The target is an iron-sulfur cluster biosynthesis family protein from Vagococcus, and the sequence may be one domain of it: MRLTITEAVLEKLGEKITPDAALYLDFIDGDSPGYQGAISCTLAVAFRFLIVTEDKEQPAFDLYQTKLTSNVGEIGVKASSLRYLEDEMRLDFNPSTYRYQLKGDSGILADQVAIECM

The starting binder is a nanobody, numbered sequentially from its first residue: QVQLQESGGGLVQAGDSLRLSCAASGRTDSIKYMGWFRQAPGKEREFVAGILLVGDIPHYADFVKGRFTISRDNVKNTVYLQMNSLKPEDTAVYYCAAIDKYSNTGGIYKFDYWGQGTQVTVSS

Both the complexes described here and the verdicts on binding come from computation, not measurement, so every effect is to be read as a prediction.

The first variant changes valine 54 to leucine. Val54 lies in CDR2 and packs against Leu10, a residue in one of the target's helices. Leucine is equally greasy but slightly larger. Predicted affinity is lower, and the template stays as it is. The model does not place Leu54 reliably, so no new contacts can be read; the likely problem is that the extra bulk fits poorly here.

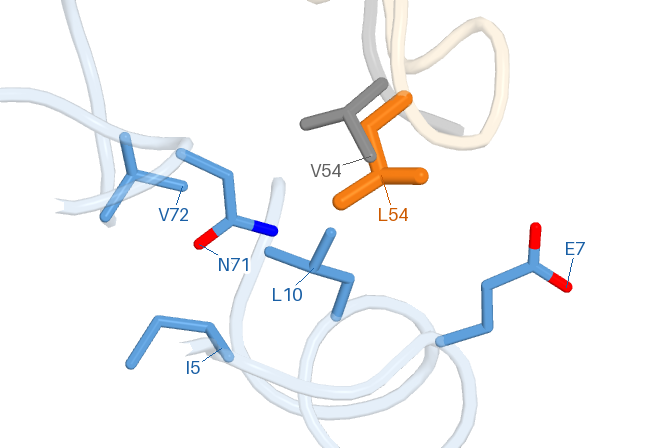
Valine 54 to leucine, with the target's Ile5, Glu7, Leu10, Asn71 and Val72; the old side chain is gray, the new one orange and the target's residues blue. In every panel, a dashed line is a polar contact in that particular model; some don't hold up in repeat predictions, and the text doesn't count them.

The next variant makes the substitution leucine 52 to isoleucine, also in CDR2. Leu52 only grazes the target's Leu10 and Val72. Isoleucine has the same size and the same oily character, but it branches right beside the backbone. The predicted effect is negative, and the template is kept. Ile52 has no trustworthy position in the model. Such light contacts do not explain the loss by themselves; the different branching may suit the site less well.

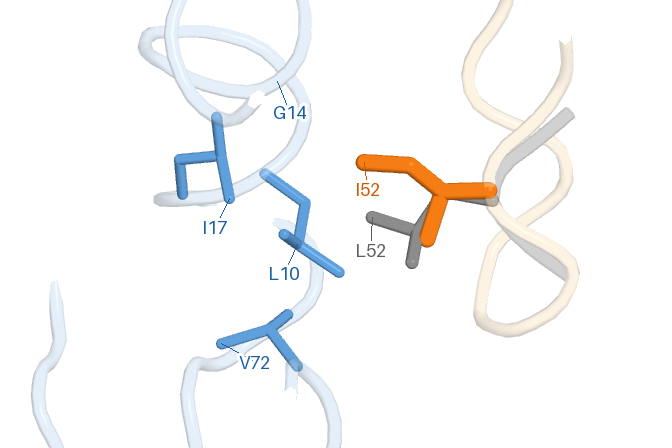
Leucine 52 to isoleucine, with the target's Leu10, Gly14, Ile17 and Val72.

Two CDR3 substitutions come together here: lysine 101 to leucine and glycine 106 to arginine. Neither Lys101 nor Gly106 has a steady contact with the target. One change removes a positive charge, and the other adds one on a long side chain. The pair is predicted to stabilize the complex by a large margin, and both substitutions enter the template. Arg106 now packs on the target's Ala22, hydrogen-bonds to its Tyr24 and forms a salt bridge with its Glu57. Leu101 lightly touches the stretch from Ser70 to Glu74. Elsewhere, the binder's Leu52 now packs on the target's Ile17, and His59 gains a hydrogen bond to the backbone of Glu15. The opposite charges of Arg106 and Glu57 probably contribute, but this variant cannot divide the credit between the two changes.

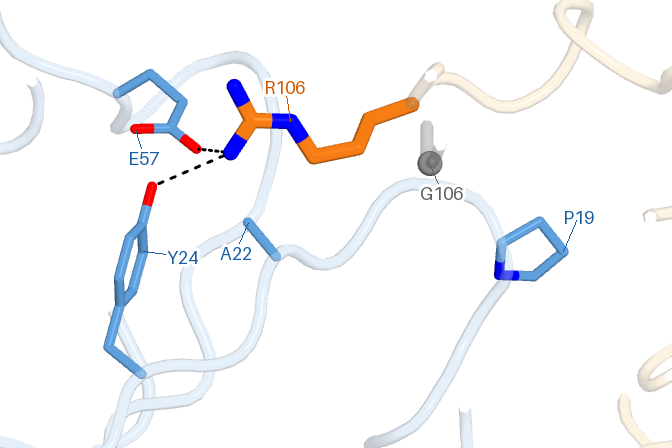
Glycine 106 to arginine, with the target's Pro19, Ala22, Tyr24 and Glu57.

With those changes in place, the next variant combines lysine 32 to glutamine in CDR1 with valine 54 to tryptophan in CDR2. Lys32 makes slight contact with the target's Val72 and Gly73, while Val54 packs on Leu10 and Asn71. Glutamine gives up the charge; tryptophan is far larger than valine. The modelled interface deteriorates sharply, so neither change is kept. Neither new side chain settles into a dependable position. Tryptophan's size is a plausible cause, though the loss of Lys32 may share the blame.

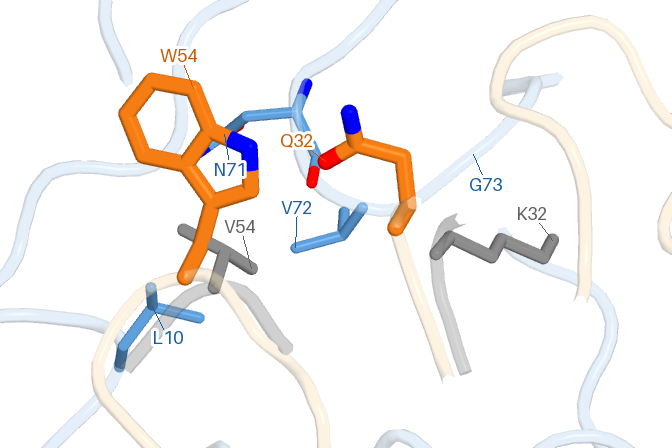
Valine 54 to tryptophan and lysine 32 to glutamine, with the target's Leu10, Asn71, Val72 and Gly73.

Arginine 106 to serine tests one of the recently added residues alone. Arg106 packs on the target's Ala22, hydrogen-bonds to Tyr24 and pairs with Glu57; serine is short and uncharged. The change is expected to hurt binding, and the template keeps its arginine. Ser106 only brushes Glu57, and the binder's His59 loses its hydrogen bond to the backbone of Glu15. The likely reason is that serine has neither the reach nor the charge to replace arginine's contacts.

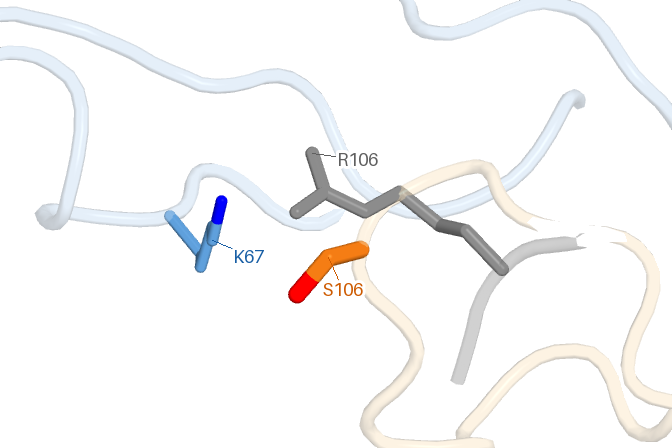
Arginine 106 to serine, with the old binder laid onto the new pose and the target's Lys67 drawn.

The following variant returns to CDR2 with valine 54 to proline. Val54 packs on the target's Leu10 and on Asn71, which sits in a loop. Proline is compact and stiffens the backbone. Predicted affinity is higher, and Pro54 joins the template. Its packing moves away from Leu10 and onto the loop residues Asn71 and Val72. A compact, nonpolar side chain appears to suit this spot.

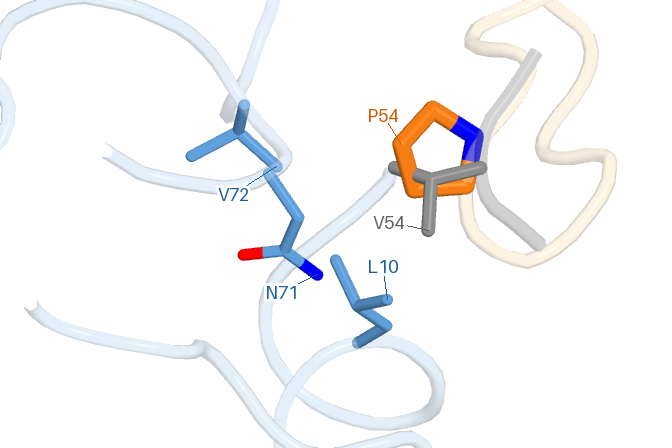
Valine 54 to proline, with the target's Leu10, Asn71 and Val72.

Tyrosine 33 to proline, in CDR1, is paired with leucine 52 to valine, in CDR2. Tyr33 packs on the target's Pro19, and Leu52 on its Ile17, both in the same loop. The variant swaps an aromatic ring for a small one and shortens an oily side chain. It is predicted to destabilize the complex badly, and the template is unchanged. The model gives no reliable location for either new residue. Lost packing on this loop is a reasonable inference, but the two effects cannot be separated.

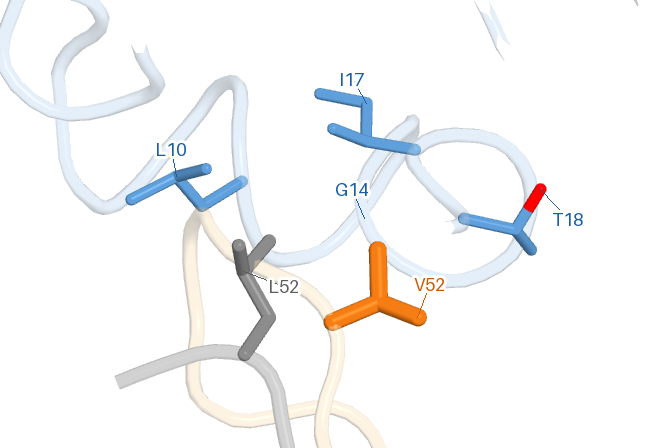
Leucine 52 to valine, with the variant laid onto the earlier design's pose and the target's Leu10, Gly14, Ile17 and Thr18.

In CDR3, lysine 110 becomes serine. Lys110 has no lasting contact with the target, and the substitution replaces a long, charged side chain with a short, neutral one. The predicted effect is positive, and Ser110 is carried forward. The new residue just grazes the target's Pro19. So slight a contact hardly accounts for the gain; perhaps a charged side chain is simply a poor neighbor for this nonpolar residue.

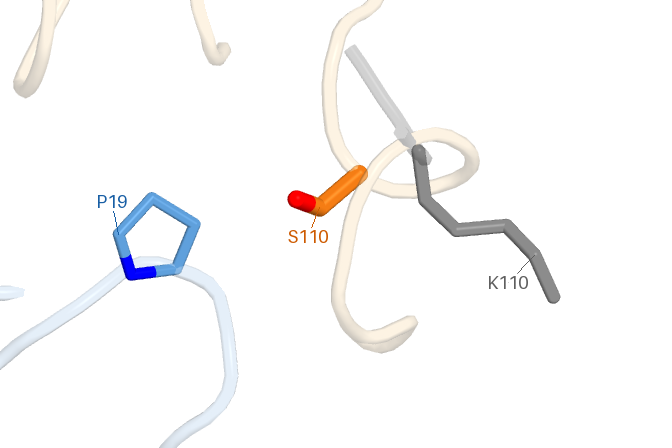
Lysine 110 to serine, with the target's Pro19.

Histidine 59 to leucine alters a CDR2 residue with several roles. His59 hydrogen-bonds to the backbone of the target's Gly14 and Glu15, and it packs on Glu15 and Thr18. Leucine is of broadly similar size but nonpolar. Predicted affinity is much lower, and histidine stays in the template. Leu59 cannot be placed with confidence. Its side chain cannot form hydrogen bonds, which probably explains much of the loss.

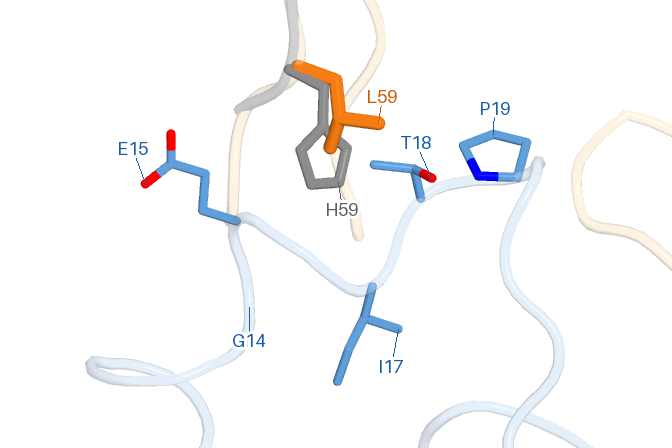
Histidine 59 to leucine, with the variant laid onto the earlier design's pose and the target's Gly14, Glu15, Ile17, Thr18 and Pro19.

Glycine 55 to glutamate puts a long, negatively charged side chain where CDR2 had none. Gly55 comes close enough to make faint contact with the target's helix residues Glu7 and Leu10. The modelled interface deteriorates greatly, and the change is dropped. No firm position emerges for Glu55. Repulsion from the target's Glu7, which carries the same charge, is a likely contributor.

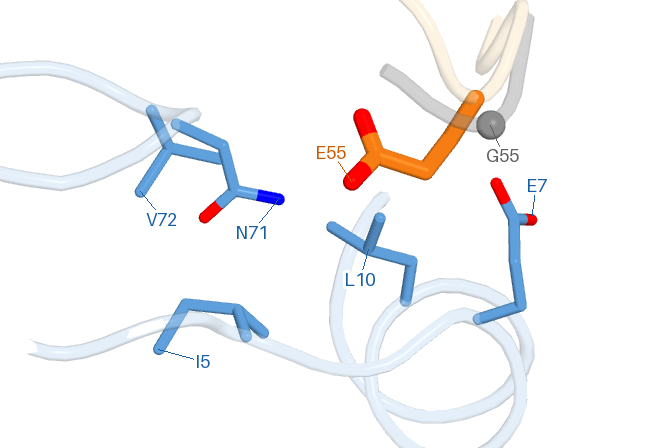
Glycine 55 to glutamate, with the variant laid onto the earlier design's pose and the target's Ile5, Glu7, Leu10, Asn71 and Val72.

The next substitution is glycine 107 to leucine in CDR3. Gly107 reaches the target through its backbone, which hydrogen-bonds to the backbone of Pro19. Leucine adds a sizeable oily side chain. The change is expected to hurt binding severely, so the template retains glycine. The prediction leaves Leu107 without a settled place. The added side chain probably crowds this close backbone contact.

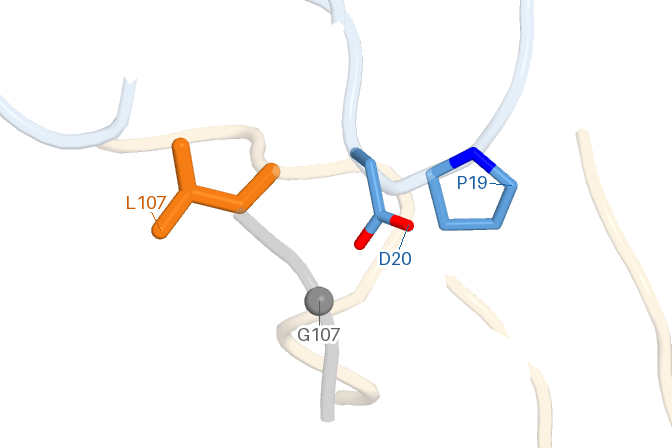
Glycine 107 to leucine, with the variant laid onto the earlier design's pose and the target's Pro19 and Asp20.

Leucine 52 to threonine, tried alone, changes the CDR2 residue that packs on the target's Ile17. Threonine is smaller and partly polar, and it branches next to the backbone. This variant is predicted to destabilize the complex strongly; Leu52 remains. Where Thr52 would sit is unclear from the model. A shorter, more polar side chain is likely a weak partner for the oily Ile17.

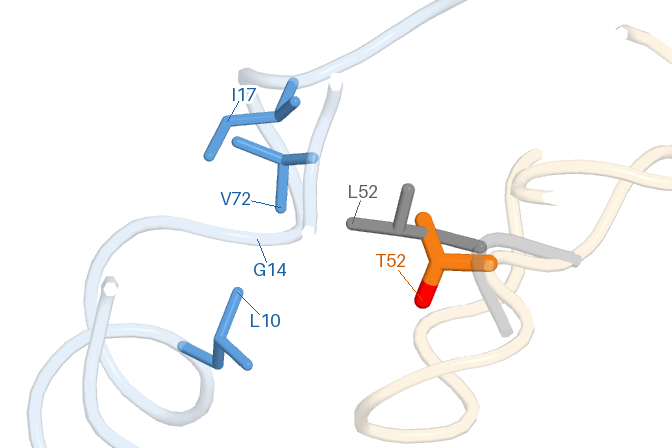
Leucine 52 to threonine, with the variant laid onto the earlier design's pose and the target's Leu10, Gly14, Ile17 and Val72.

Another variant joins leucine 52 to valine with tyrosine 102 to asparagine. Leu52 packs on the target's Ile17, while Tyr102, in CDR3, packs on Thr69, a strand residue. Valine is the shorter oily residue, and asparagine is small and polar with no ring. The predicted effect is strongly negative, and neither substitution is adopted. Both replacements lack a believable pose. Reduced packing at either site could be responsible, and the pairing does not show which matters more.

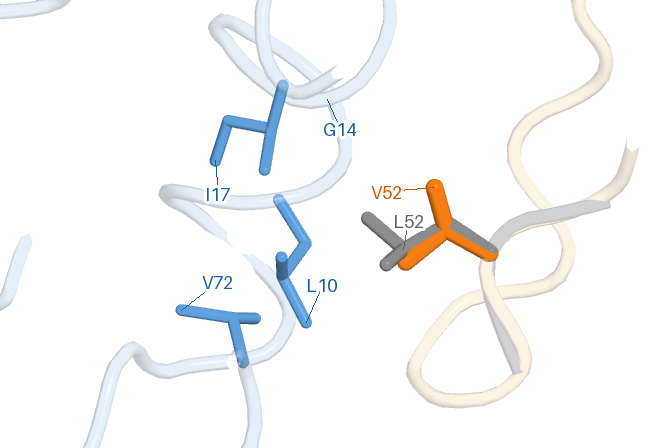
Leucine 52 to valine, with the variant laid onto the earlier design's pose and the target's Leu10, Gly14, Ile17 and Val72.

Leucine 52 to isoleucine reappears, now alongside glycine 107 to serine. As before, Leu52 packs on the target's Ile17, and the backbone of Gly107 hydrogen-bonds to that of Pro19. Predicted affinity falls a long way, and the template does not change. The model commits to neither Ile52 nor Ser107. Even serine's small side chain may be unwelcome so close to Pro19, but the isoleucine could be equally at fault.

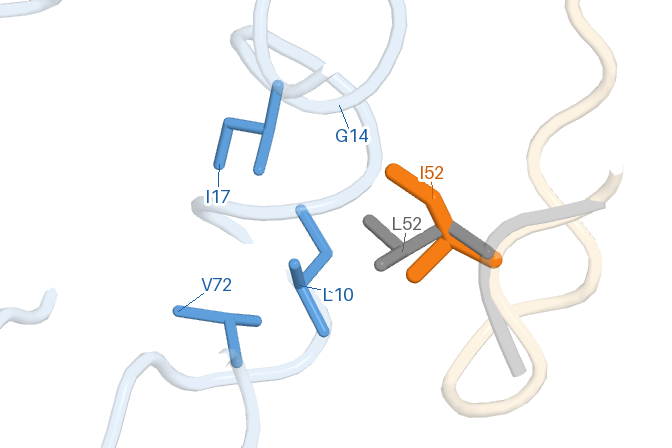
Leucine 52 to isoleucine, with the variant laid onto the earlier design's pose and the target's Leu10, Gly14, Ile17 and Val72.

Isoleucine 57 to threonine is a single CDR2 substitution. Ile57 packs on the target's Gly14, in a helix. Threonine keeps the branching but is smaller and brings a polar group. The modelled interface deteriorates markedly, and isoleucine is retained. Thr57 has no position that can be relied on. The likely cost is a loss of oily surface against Gly14.

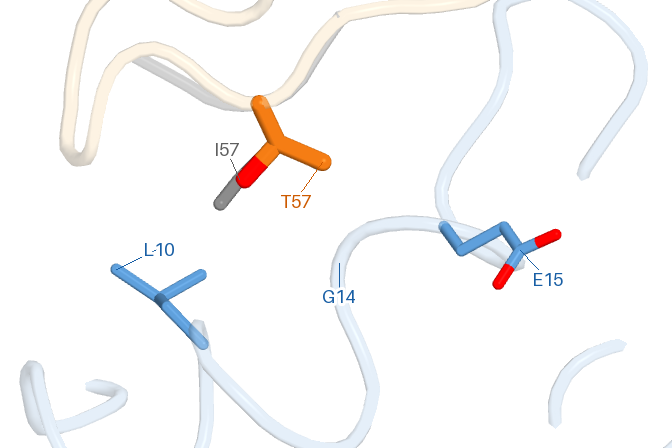
Isoleucine 57 to threonine, with the variant laid onto the earlier design's pose and the target's Leu10, Gly14 and Glu15.

Proline 54 to leucine and arginine 106 to glutamate are tested together. Pro54 packs on the target's Asn71 and Val72; Arg106, in the current template, packs on Asp20 and Ala22. The first change adds bulk, and the second reverses a charge. The pair is expected to hurt binding badly, so proline and arginine both stay. Neither replacement is located with any certainty. A negative charge near the target's Asp20 is probably unfavorable, though the share due to Leu54 is unknown.

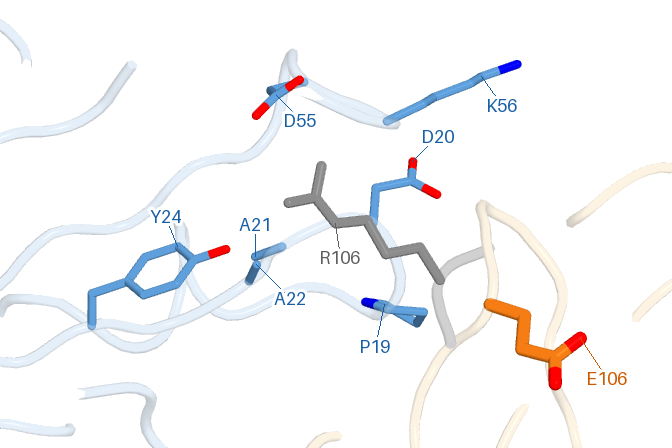
Arginine 106 to glutamate, with the variant laid onto the earlier design's pose and the target's Pro19, Asp20, Ala21, Ala22, Tyr24, Asp55 and Lys56.

Two CDR3 positions change in the next variant: tyrosine 102 to aspartate and serine 110 to arginine. Tyr102 packs on the target's Thr69, and Ser110 lightly touches Pro19. The variant is predicted to destabilize the complex heavily and is set aside. Asp102 only skims the target's Glu74, Arg110 finds no stable partner, and the binder's Lys32 loses its hydrogen bond to the backbone of Val72. Placing aspartate near the like-charged Glu74 probably does not help, but the contribution of Arg110 remains open.

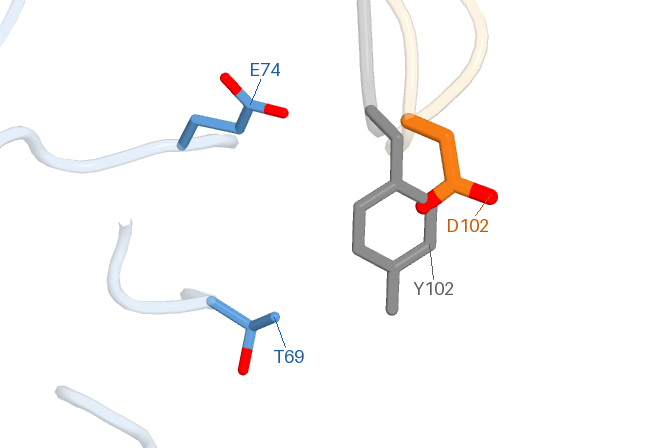
Tyrosine 102 to aspartate, with the target's Thr69 and Glu74.

The last variant combines isoleucine 99 to phenylalanine with glycine 107 to alanine, both in CDR3. Ile99 packs on the target's Pro19, and the backbone of Gly107 hydrogen-bonds to the backbone of the same residue. One change brings in a large ring, the other a single methyl group. Predicted affinity is far lower, and the template stands. Neither new residue is resolved convincingly. Added bulk around Pro19 is a plausible cause, with no way to apportion it.

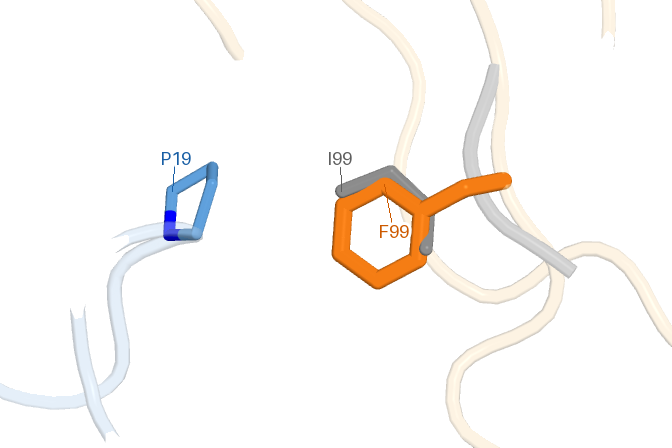
Isoleucine 99 to phenylalanine, with the variant laid onto the earlier design's pose and the target's Pro19.

The best design is therefore the template carrying leucine 101, arginine 106, proline 54 and serine 110. Its predicted affinity is far higher than that of the starting nanobody, and its modelled interface is confident: QVQLQESGGGLVQAGDSLRLSCAASGRTDSIKYMGWFRQAPGKEREFVAGILLPGDIPHYADFVKGRFTISRDNVKNTVYLQMNSLKPEDTAVYYCAAIDLYSNTRGIYSFDYWGQGTQVTVSS

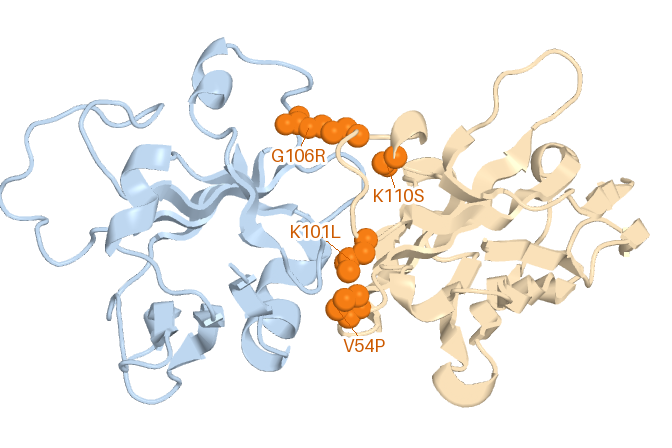
The whole final complex, with the target pale blue, the binder pale orange and the side chains that differ from the start shown as orange spheres.

In CDR2, the predictions favor a close, mostly oily fit. Position 52 wants leucine against the target's Ile17: isoleucine and threonine each lose when tried alone, and valine appears only in losing pairs. Position 57 favors isoleucine over threonine beside Gly14. Position 54 favors compact proline near Asn71 and Val72; leucine loses to valine there, and the variants with tryptophan or a return to leucine also fail, though each carries a second change. His59 is the polar exception, valued for its hydrogen bonds to the backbone of Gly14 and Glu15. Gly55 is best left without a side chain, at least not a negatively charged one near Glu7.

In CDR3, position 106 favors a long, positive side chain that can reach the target's acidic residues and Ala22. Serine is worse there, and glutamate fails alongside another change. Gly107 should stay glycine beside Pro19: leucine fails alone, while serine and alanine fail only in company. Tyr102 appears useful against Thr69, and Ile99 against Pro19, but both were tested only in pairs. Position 110 favors small, neutral serine over lysine. Leu101 arrived with Arg106, so its own value is unproven.

In CDR1, Tyr33 offers an aromatic surface to Pro19, and Lys32 hydrogen-bonds to the backbone of Val72. Keeping both is the cautious choice, since neither was changed alone.

Overall, the predictions favor oily side chains of the right shape along the Gly14 to Pro19 stretch, a positive charge toward the acidic residues near Ala22, and a compact residue by Asn71. They advise against extra bulk at positions 54 and 107, polar replacements for the oily CDR2 contacts, and new negative charges facing the target's own acidic residues.